Q: The target is the nuclease subunit of the DNA repair exonuclease SbcCD, from Bacillales.

Target sequence: MIYVNELLVTEEKSRETAVQLVTEYLATKKLVLISGNNEILNEEEIRLLITEQPAVLKLTALHSNEVLRDFKEELHNYIVKIEEYVEDTRESENFTSAMNSFVQVAEALLEFEAVANYLRKKLINHQQIQAISTKALSQAEEGDSEYILDLIEYELLPILHQFIDETNEEM

Starting minibinder: GAEEYRFVLDLPIPSEDGENYSELLQDIYKKYMKEMKELEEKGELTEEAREEVMRRMFREQIEFIMENPEEIADSFGFRRVPRER

Predicted structure:
Amino acid sequence: MIYVNELLVTEEKSRETAVQLVTEYLATKKLVLISGNNEILNEEEIRLLITEQPAVLKLTALHSNEVLRDFKEELHNYIVKIEEYVEDTRESENFTSAMNSFVQVAEALLEFEAVANYLRKKLINHQQIQAISTKALSQAEEGDSEYILDLIEYELLPILHQFIDETNEEM
Amino acid sequence: GAEEYRFVLDLPIPSEDGENYSELLQDIYKKYMKEMKELEEKGELTEEAREEVMRRMFREQIEFIMENPEEIADSFGFRRVPRER
Repeated sequence: MIYVNELLVTEEKSRETAVQLVTEYLATKKLVLISGNNEILNEEEIRLLITEQPAVLKLTALHSNEVLRDFKEELHNYIVKIEEYVEDTRESENFTSAMNSFVQVAEALLEFEAVANYLRKKLINHQQIQAISTKALSQAEEGDSEYILDLIEYELLPILHQFIDETNEEM
Repeated sequence: GAEEYRFVLDLPIPSEDGENYSELLQDIYKKYMKEMKELEEKGELTEEAREEVMRRMFREQIEFIMENPEEIADSFGFRRVPRER
């Protein structure tokens, strides 16, 4: 028996079917599961929790809008910090940090994608990140750190802004 | 929701001292920082040598991201924390 927020969701004994029923329930109700440590469970963690647990499983969930609100605030704050970095770097005309900063922003985009998946949003195209990264590798070999900053400002940042714009449509 | 709590992500933020990376990229960073330190101890860390080490680190980190996007995505927990304490 599997409960979500004290409501019985399924008595299904087939673990694969139970995963499907719980997953459909969460999607239909726009819910995300949280752990006892107040962390959002990713898709693999949910599947393992259902398939490896005893006969009675009691799950806690929050509405995705609660998570989405805080997620958008985190994303907005991150965008502001990147914009400040770009402005400061252009003012100083010191581009030596651009390669490291590109790595950090590229990594952050993938982290935001993971959160988007919890919220059932498809917002980032890995092929786009790969194409931008290939340009960055080429320009790093030529020593053109200013161009790498241009990639951060004109190709990576717009992806983050698009992410905010697309999530606002669900409100 | 719980107004006493918020969800956060601990993301690396670019700064002038900003070589903070997620755990998965930290091993690559430490390897190249060790190489740079060894060059410095030998008196061989010219600006050109530093740039070459940084380019190799960049290549390795970017290639890791491109080859392992799902592992990067799994490296952070999006979690609730108290808003001020």

A: All structures and binding changes here are predictions, not laboratory measurements.

Q: What does P12->R/P14->K/N20->L/R79->L do to the binder? P12 and N20 hydrogen-bond through the backbone to target Y78 and Q104 respectively, P14 touches target I82, Y85 and S101, and R79 meets target E39.

A: Predicted affinity hardly changes, so the start remains the baseline. R12 and K14 lose the prolines' packing, while L20 lies against target V103, Q104 and E107, perhaps compensating.

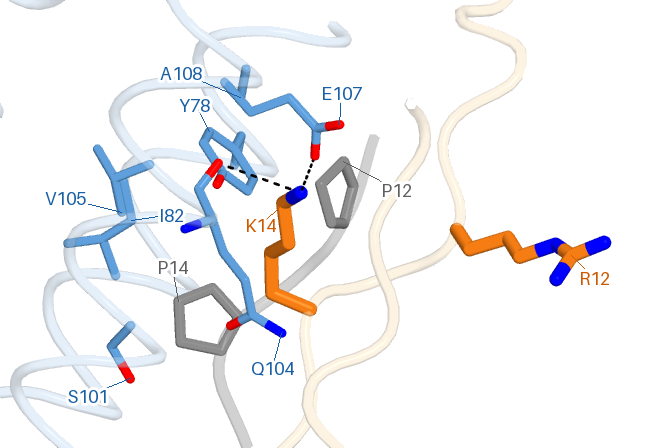
P12->R and P14->K near target Y78, I82 and Q104, with old side chains gray, new ones orange and target residues blue. Each close-up shows one of several predicted models, with close polar atoms joined by dashes; only those that persist from model to model count as bonds in the text.

Q: And F7->L/Y21->F/R80->F? Strand residue F7 touches target I40, L62 and V67, while Y21 and R80 hydrogen-bond to target N100 and N38 respectively.

A: The modelled interaction gets stronger, making this the baseline. F80 covers target I34, I40, L62 and V67, L7 shifts toward target F71, and F21 keeps its packing without the hydrogen bond. An aromatic ring plausibly suits that greasy patch better than arginine, though no mutation is isolated.

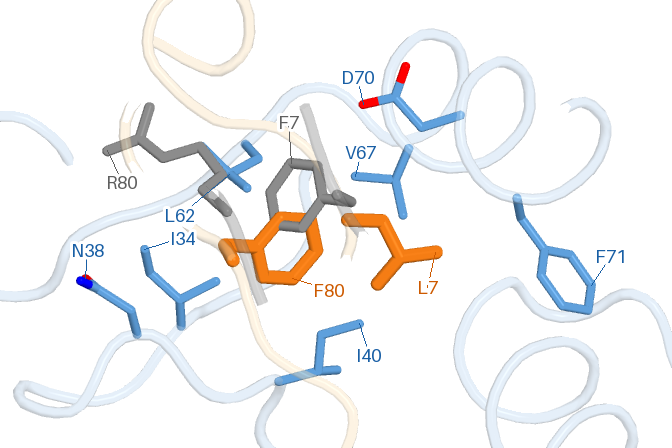
F7->L and R80->F beside target I40, L62, V67 and F71.

Q: Next is A2->P/I13->L/G77->A, all in loops. A2 touches target L62 and E66, I13 meets target Y78 and K81, and G77 grazes target E111.

A: Affinity is expected to hold level, and the baseline stays. P2 still reaches target L62, L13 keeps the same partners, and A77 remains peripheral.

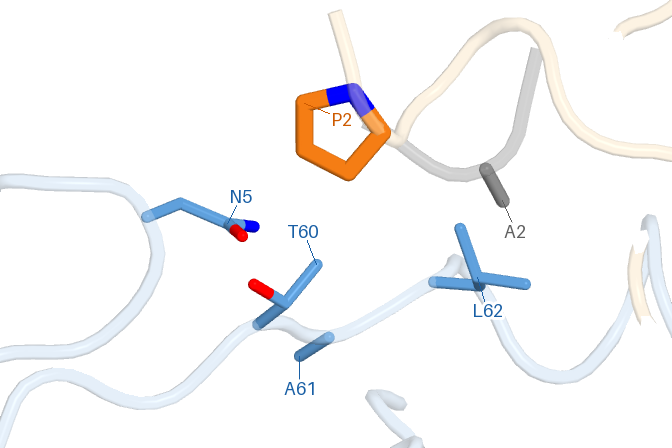
A2->P near target N5 and L62, with the old binder overlaid on the new pose.

Q: What about G1->M/I13->Y/N20->D/A73->S? G1 and A73 only brush the target, I13 touches target Y78 and K81, and N20 bonds to target Q104.

A: The modelled interaction is much the same, so nothing carries forward. M1 reaches target N5, while Y13 and D20 preserve the old contacts, suggesting tolerant positions.

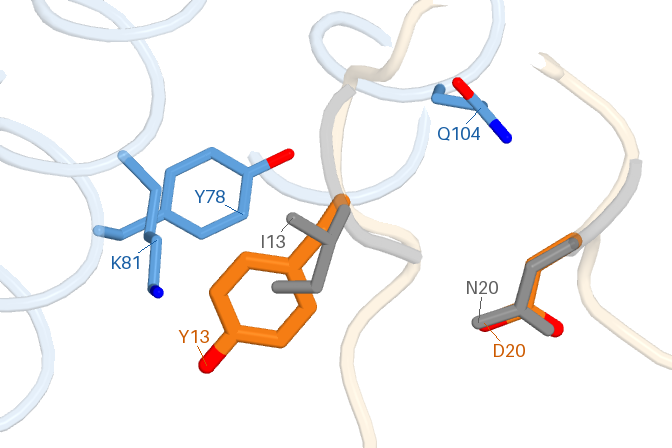
I13->Y and N20->D beside target Y78, K81 and Q104.

Q: A2->P/I13->L/I65->A/F78->P combines the earlier pair with changes at helical I65, which skims target V103 and L110, and loop residue F78, which rests on target I40 and V115.

A: This is expected to enhance affinity and becomes the baseline. P78 touches target I40, E111 and V115, with a backbone hydrogen bond to I40; A65 makes little contact. Since A2->P and I13->L appeared in a neutral mutant, the gain probably involves the other two, perhaps through proline stiffening the loop.

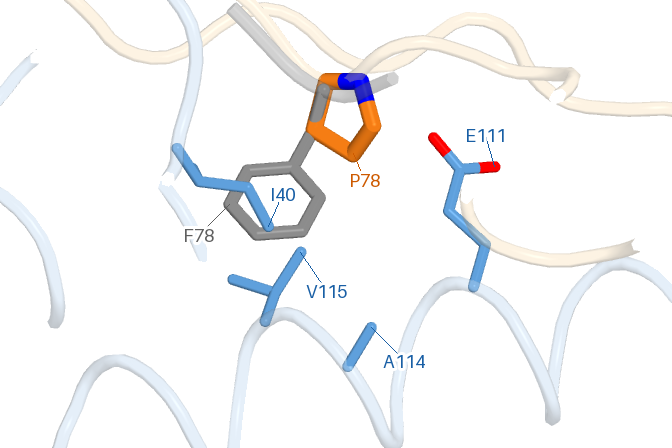
F78->P among target I40, E111 and V115.

Q: How does L7->H/S15->D/A73->E/F76->L fare? L7 sits on target V67 and F71, F76 on target E107 and E111, and S15 and A73 make glancing contacts.

A: It is expected to be a much weaker binder. The pose shifts, H7 turns to target E74, and L76 loses target E107. Lost nonpolar packing may outweigh E73's new hydrogen bond to target H126.

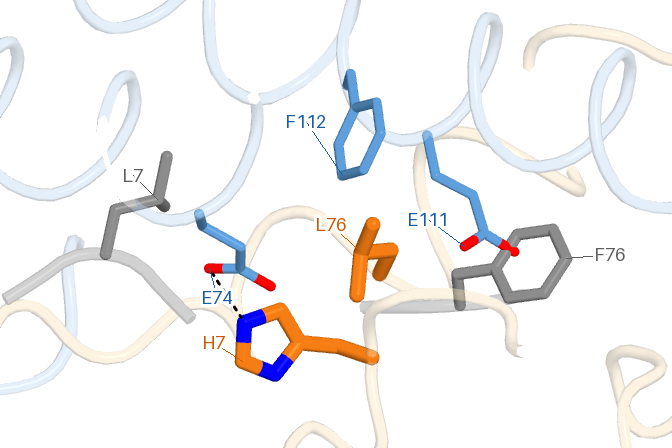
L7->H and F76->L near target E74 and E111, with the old binder overlaid on the new pose.

Q: And E16->S/E19->P/R59->N? E16 touches target S97, E19 grazes target Q104, and helical R59 forms a salt bridge with target E141.

A: The modelled interaction gets weaker. P19 finds target N100, but S16 loses steady contact and neutral N59 cannot keep the salt bridge, a plausible cost.

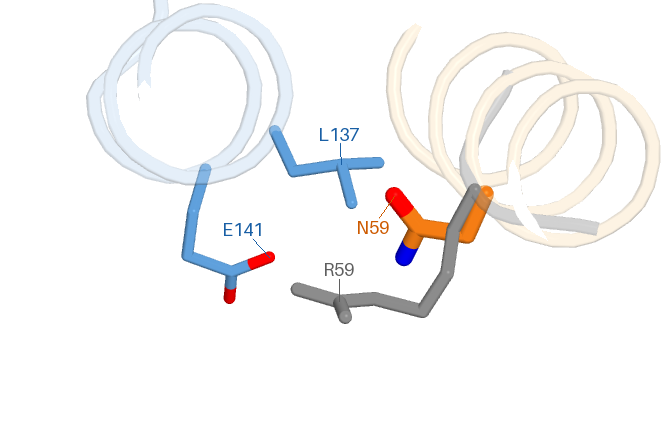
R59->N beside target L137 and E141.

Q: Consider L9->I/R55->V/F80->R/R83->G. L9 touches target F71, E74, E111 and F112, R55 lies on target M99 and A140, F80 covers the patch around target I40, and R83 pairs with target D70.

A: These mutations are expected to reduce affinity sharply. I9 and V55 keep most contacts, but R80 leaves the patch and G83 loses the salt bridge, the likeliest causes.

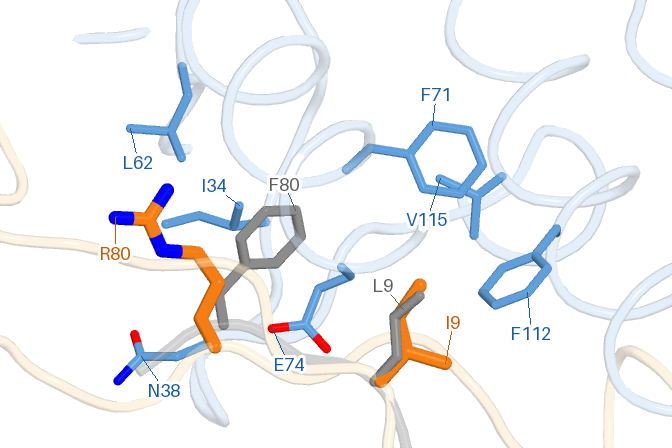
F80->R and L9->I near target I34, L62, F71 and F112.

Q: What of P2->I/L9->I/S22->N/A73->H? P2 and A73 are marginal, L9 lies between target F71 and E111, and S22 hydrogen-bonds to target E107 through backbone and side chain.

A: A weaker binder is expected. N22 retains only the backbone bond, I9 again loses target E111, and H73 leans on target A114. Isoleucine's branching may fit poorly, though the other mutations could contribute.

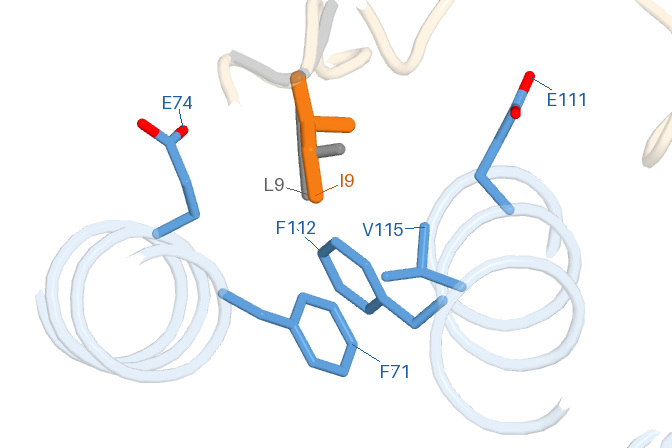
L9->I among target F71, E111 and F112.

Q: Then Y5->E/D10->N/F21->N/R59->K? Y5 rests on target I34 and L62, D10 skims target E111, F21 lies across target N100, V103 and Q104, and R59 pairs with target E141.

A: The modelled interaction gets far weaker. E5 and N21 trade their packing for hydrogen bonds to target N38 and E111 respectively, and K59 misses the salt bridge despite its charge. Polar contacts seem a poor substitute for the rings.

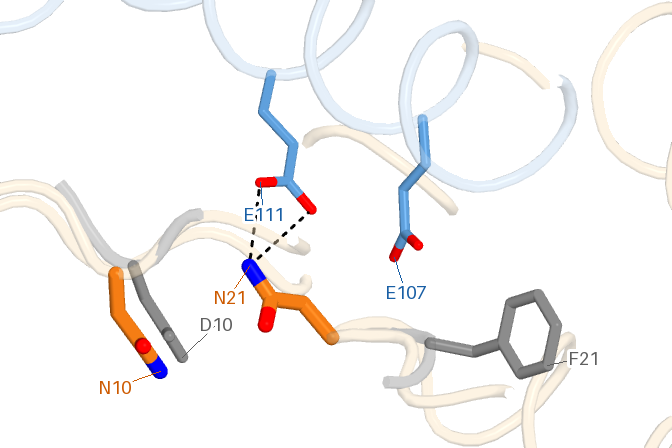
F21->N and D10->N near target E107 and E111, with the old binder overlaid on the new pose.

Q: What happens with P12->V/R55->D/A73->V? P12 contacts target Y78, Q104, E107 and A108, R55 meets target M99 and A140, and A73 brushes target A114.

A: Predicted affinity drops steeply. The model cannot place this binder reliably, so contacts offer no explanation.

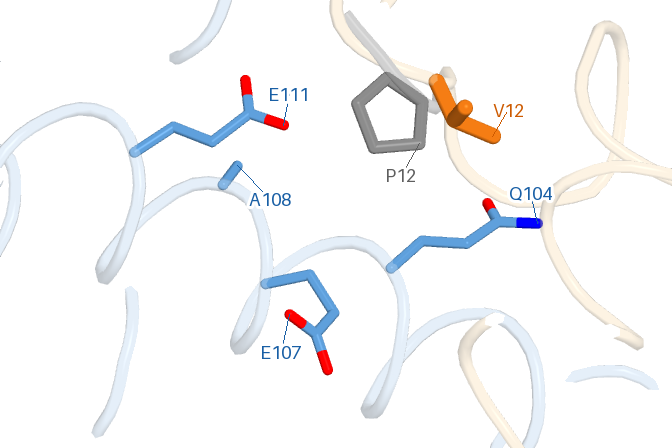
P12->V with target Q104, E107 and A108.

Q: And R6->K/L7->M/F58->A/F76->Y? R6 pairs with target E73, L7 touches target V67 and F71, and F76 meets target E107 and E111. Helical F58 sits among target M99, F102, V103, A136, L137 and A140.

A: Expect a far weaker binder. M7 keeps its contacts, but K6 loses the salt bridge, Y76 loses target E107, and A58 reaches only target M99. Emptying that hydrophobic pocket probably costs most.

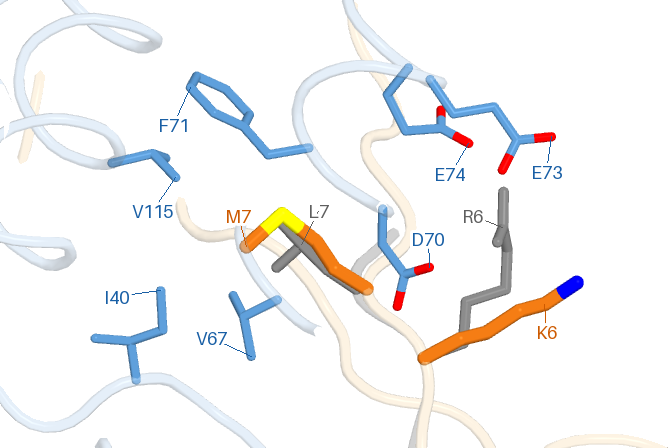
L7->M and R6->K near target V67, F71 and E73.

Q: How about R6->K/N20->D/F80->R? The old residues supply the salt bridge to target E73, a backbone bond to target Q104, and packing around target I40, respectively.

A: This is expected to reduce affinity. D20 keeps its bond, whereas K6 loses the bridge and R80 packs only against target L62. N20->D seemed harmless earlier, which points to the other two.

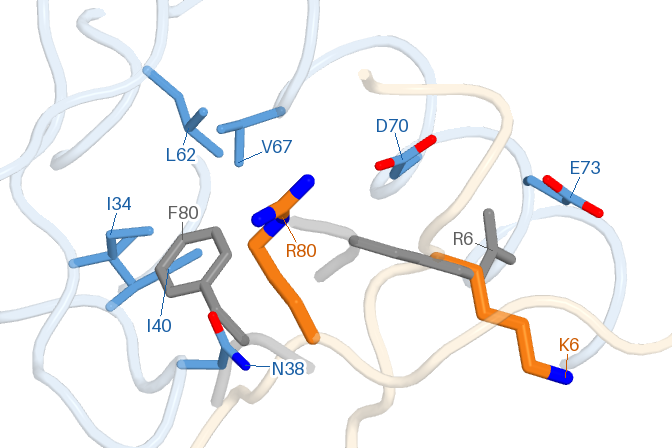
F80->R and R6->K near target I40, L62 and E73.

Q: Next, D10->N/I62->L/M66->V. D10 grazes target E111; on the second helix, I62 touches target F102, V103, S133 and L137, and M66 meets target L110, I129 and Q130.

A: Predicted affinity is essentially unchanged, and the baseline stands. The binder's L62 keeps most of its packing, while V66 retains target Q130 and adds a backbone bond to target H126. Staying hydrophobic may suffice here.

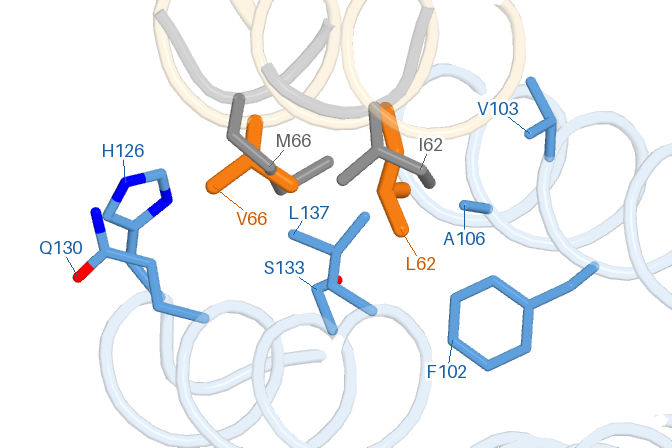
I62->L and M66->V near target F102, Q130 and L137.

Q: And D10->M/F21->Y/R55->W/R59->S? D10 is peripheral, F21 lies on target V103 and Q104, R55 touches target M99 and A140, and R59 pairs with target E141.

A: The modelled interaction weakens greatly. Y21 hydrogen-bonds to target N100 and W55 extends to target D144, but S59 loses the salt bridge. Removing both arginines beside this acidic stretch may be responsible.

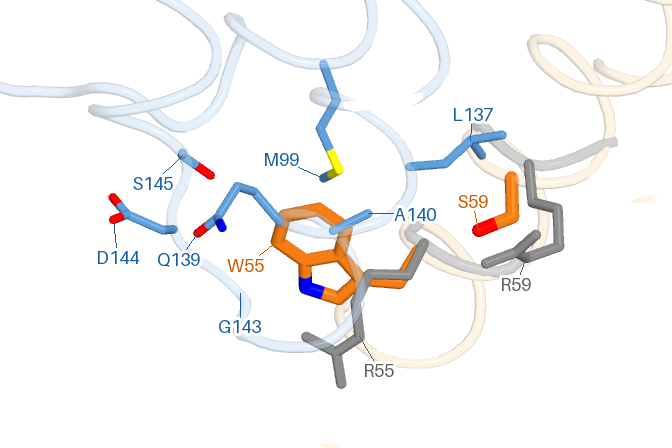
R55->W and R59->S near target M99, L137 and D144.

Q: What about Y5->E/F21->Y/F58->G/I62->L? Y5 covers target I34 and L62, F21 touches target V103, and the binder's F58 and I62 share target F102 and L137.

A: A large loss of affinity is predicted. Y21 and the new leucine keep most contacts, but E5 and G58 scarcely touch the target. Since I62->L was tolerated, the missing rings are the likelier cause.

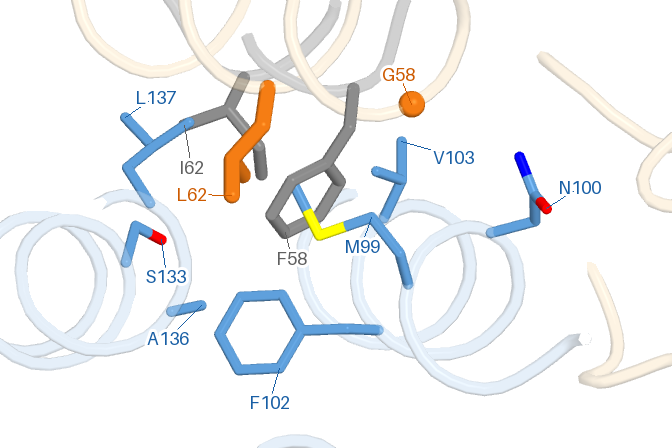
I62->L and F58->G among target M99, F102 and L137.

Q: And Y5->D/L13->I/E19->W/R59->Q? Y5 lies on target I34 and L62, L13 on target Y78 and K81, E19 skims target Q104, and R59 pairs with target E141.

A: It is expected to be a much weaker binder. D5 loses its packing, Q59 the salt bridge, and I13 target Y78, while W19 adds little. Earlier mutants implicate positions 5 and 59, without separating them.

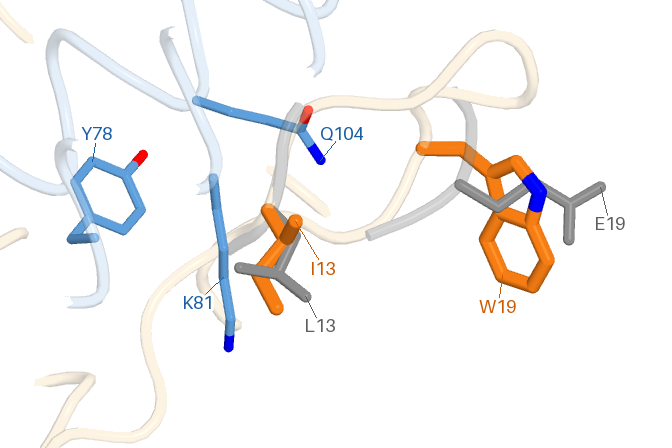
L13->I and E19->W beside target Y78, K81 and Q104.

Q: Which design comes out best?

A: The baseline carrying F7->L/Y21->F/R80->F and A2->P/I13->L/I65->A/F78->P, predicted to bind far more strongly than the start, with a confidently modelled interface.

Final sequence: GPEEYRLVLDLPLPSEDGENFSELLQDIYKKYMKEMKELEEKGELTEEAREEVMRRMFREQIEFAMENPEEIADSFGPRFVPRER

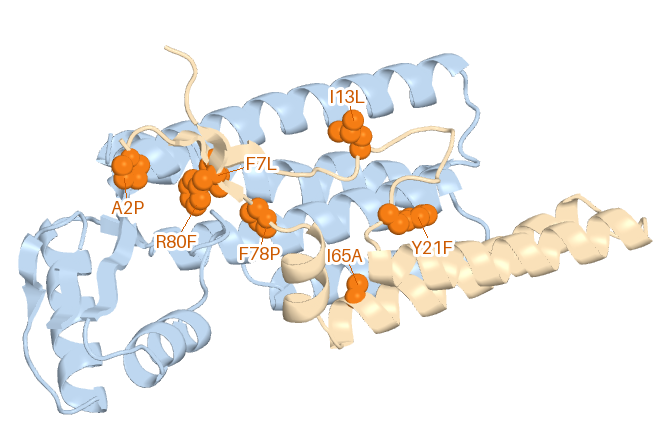
The final complex, target pale blue and binder pale orange, with side chains that differ from the start as orange spheres.

Q: What does this target want from a binder?

A: With the caveat that mutations always came in groups, the predictions favor aromatic rings at binder positions 5 and 80, over the patch around target I34 and L62, at 21 against target V103, and at 58 in the pocket by target F102. They favor leucine at 7 and 9 against target F71, proline at 78 beside target I40, and hydrophobic residues at 62 and 66. Arginines appear worth keeping at 55, and at 6, 59 and 83 opposite target E73, E141 and D70. They disfavor putting polar or tiny residues in place of the rings, or replacing the bridging arginines, with even lysine falling short at 6 and 59.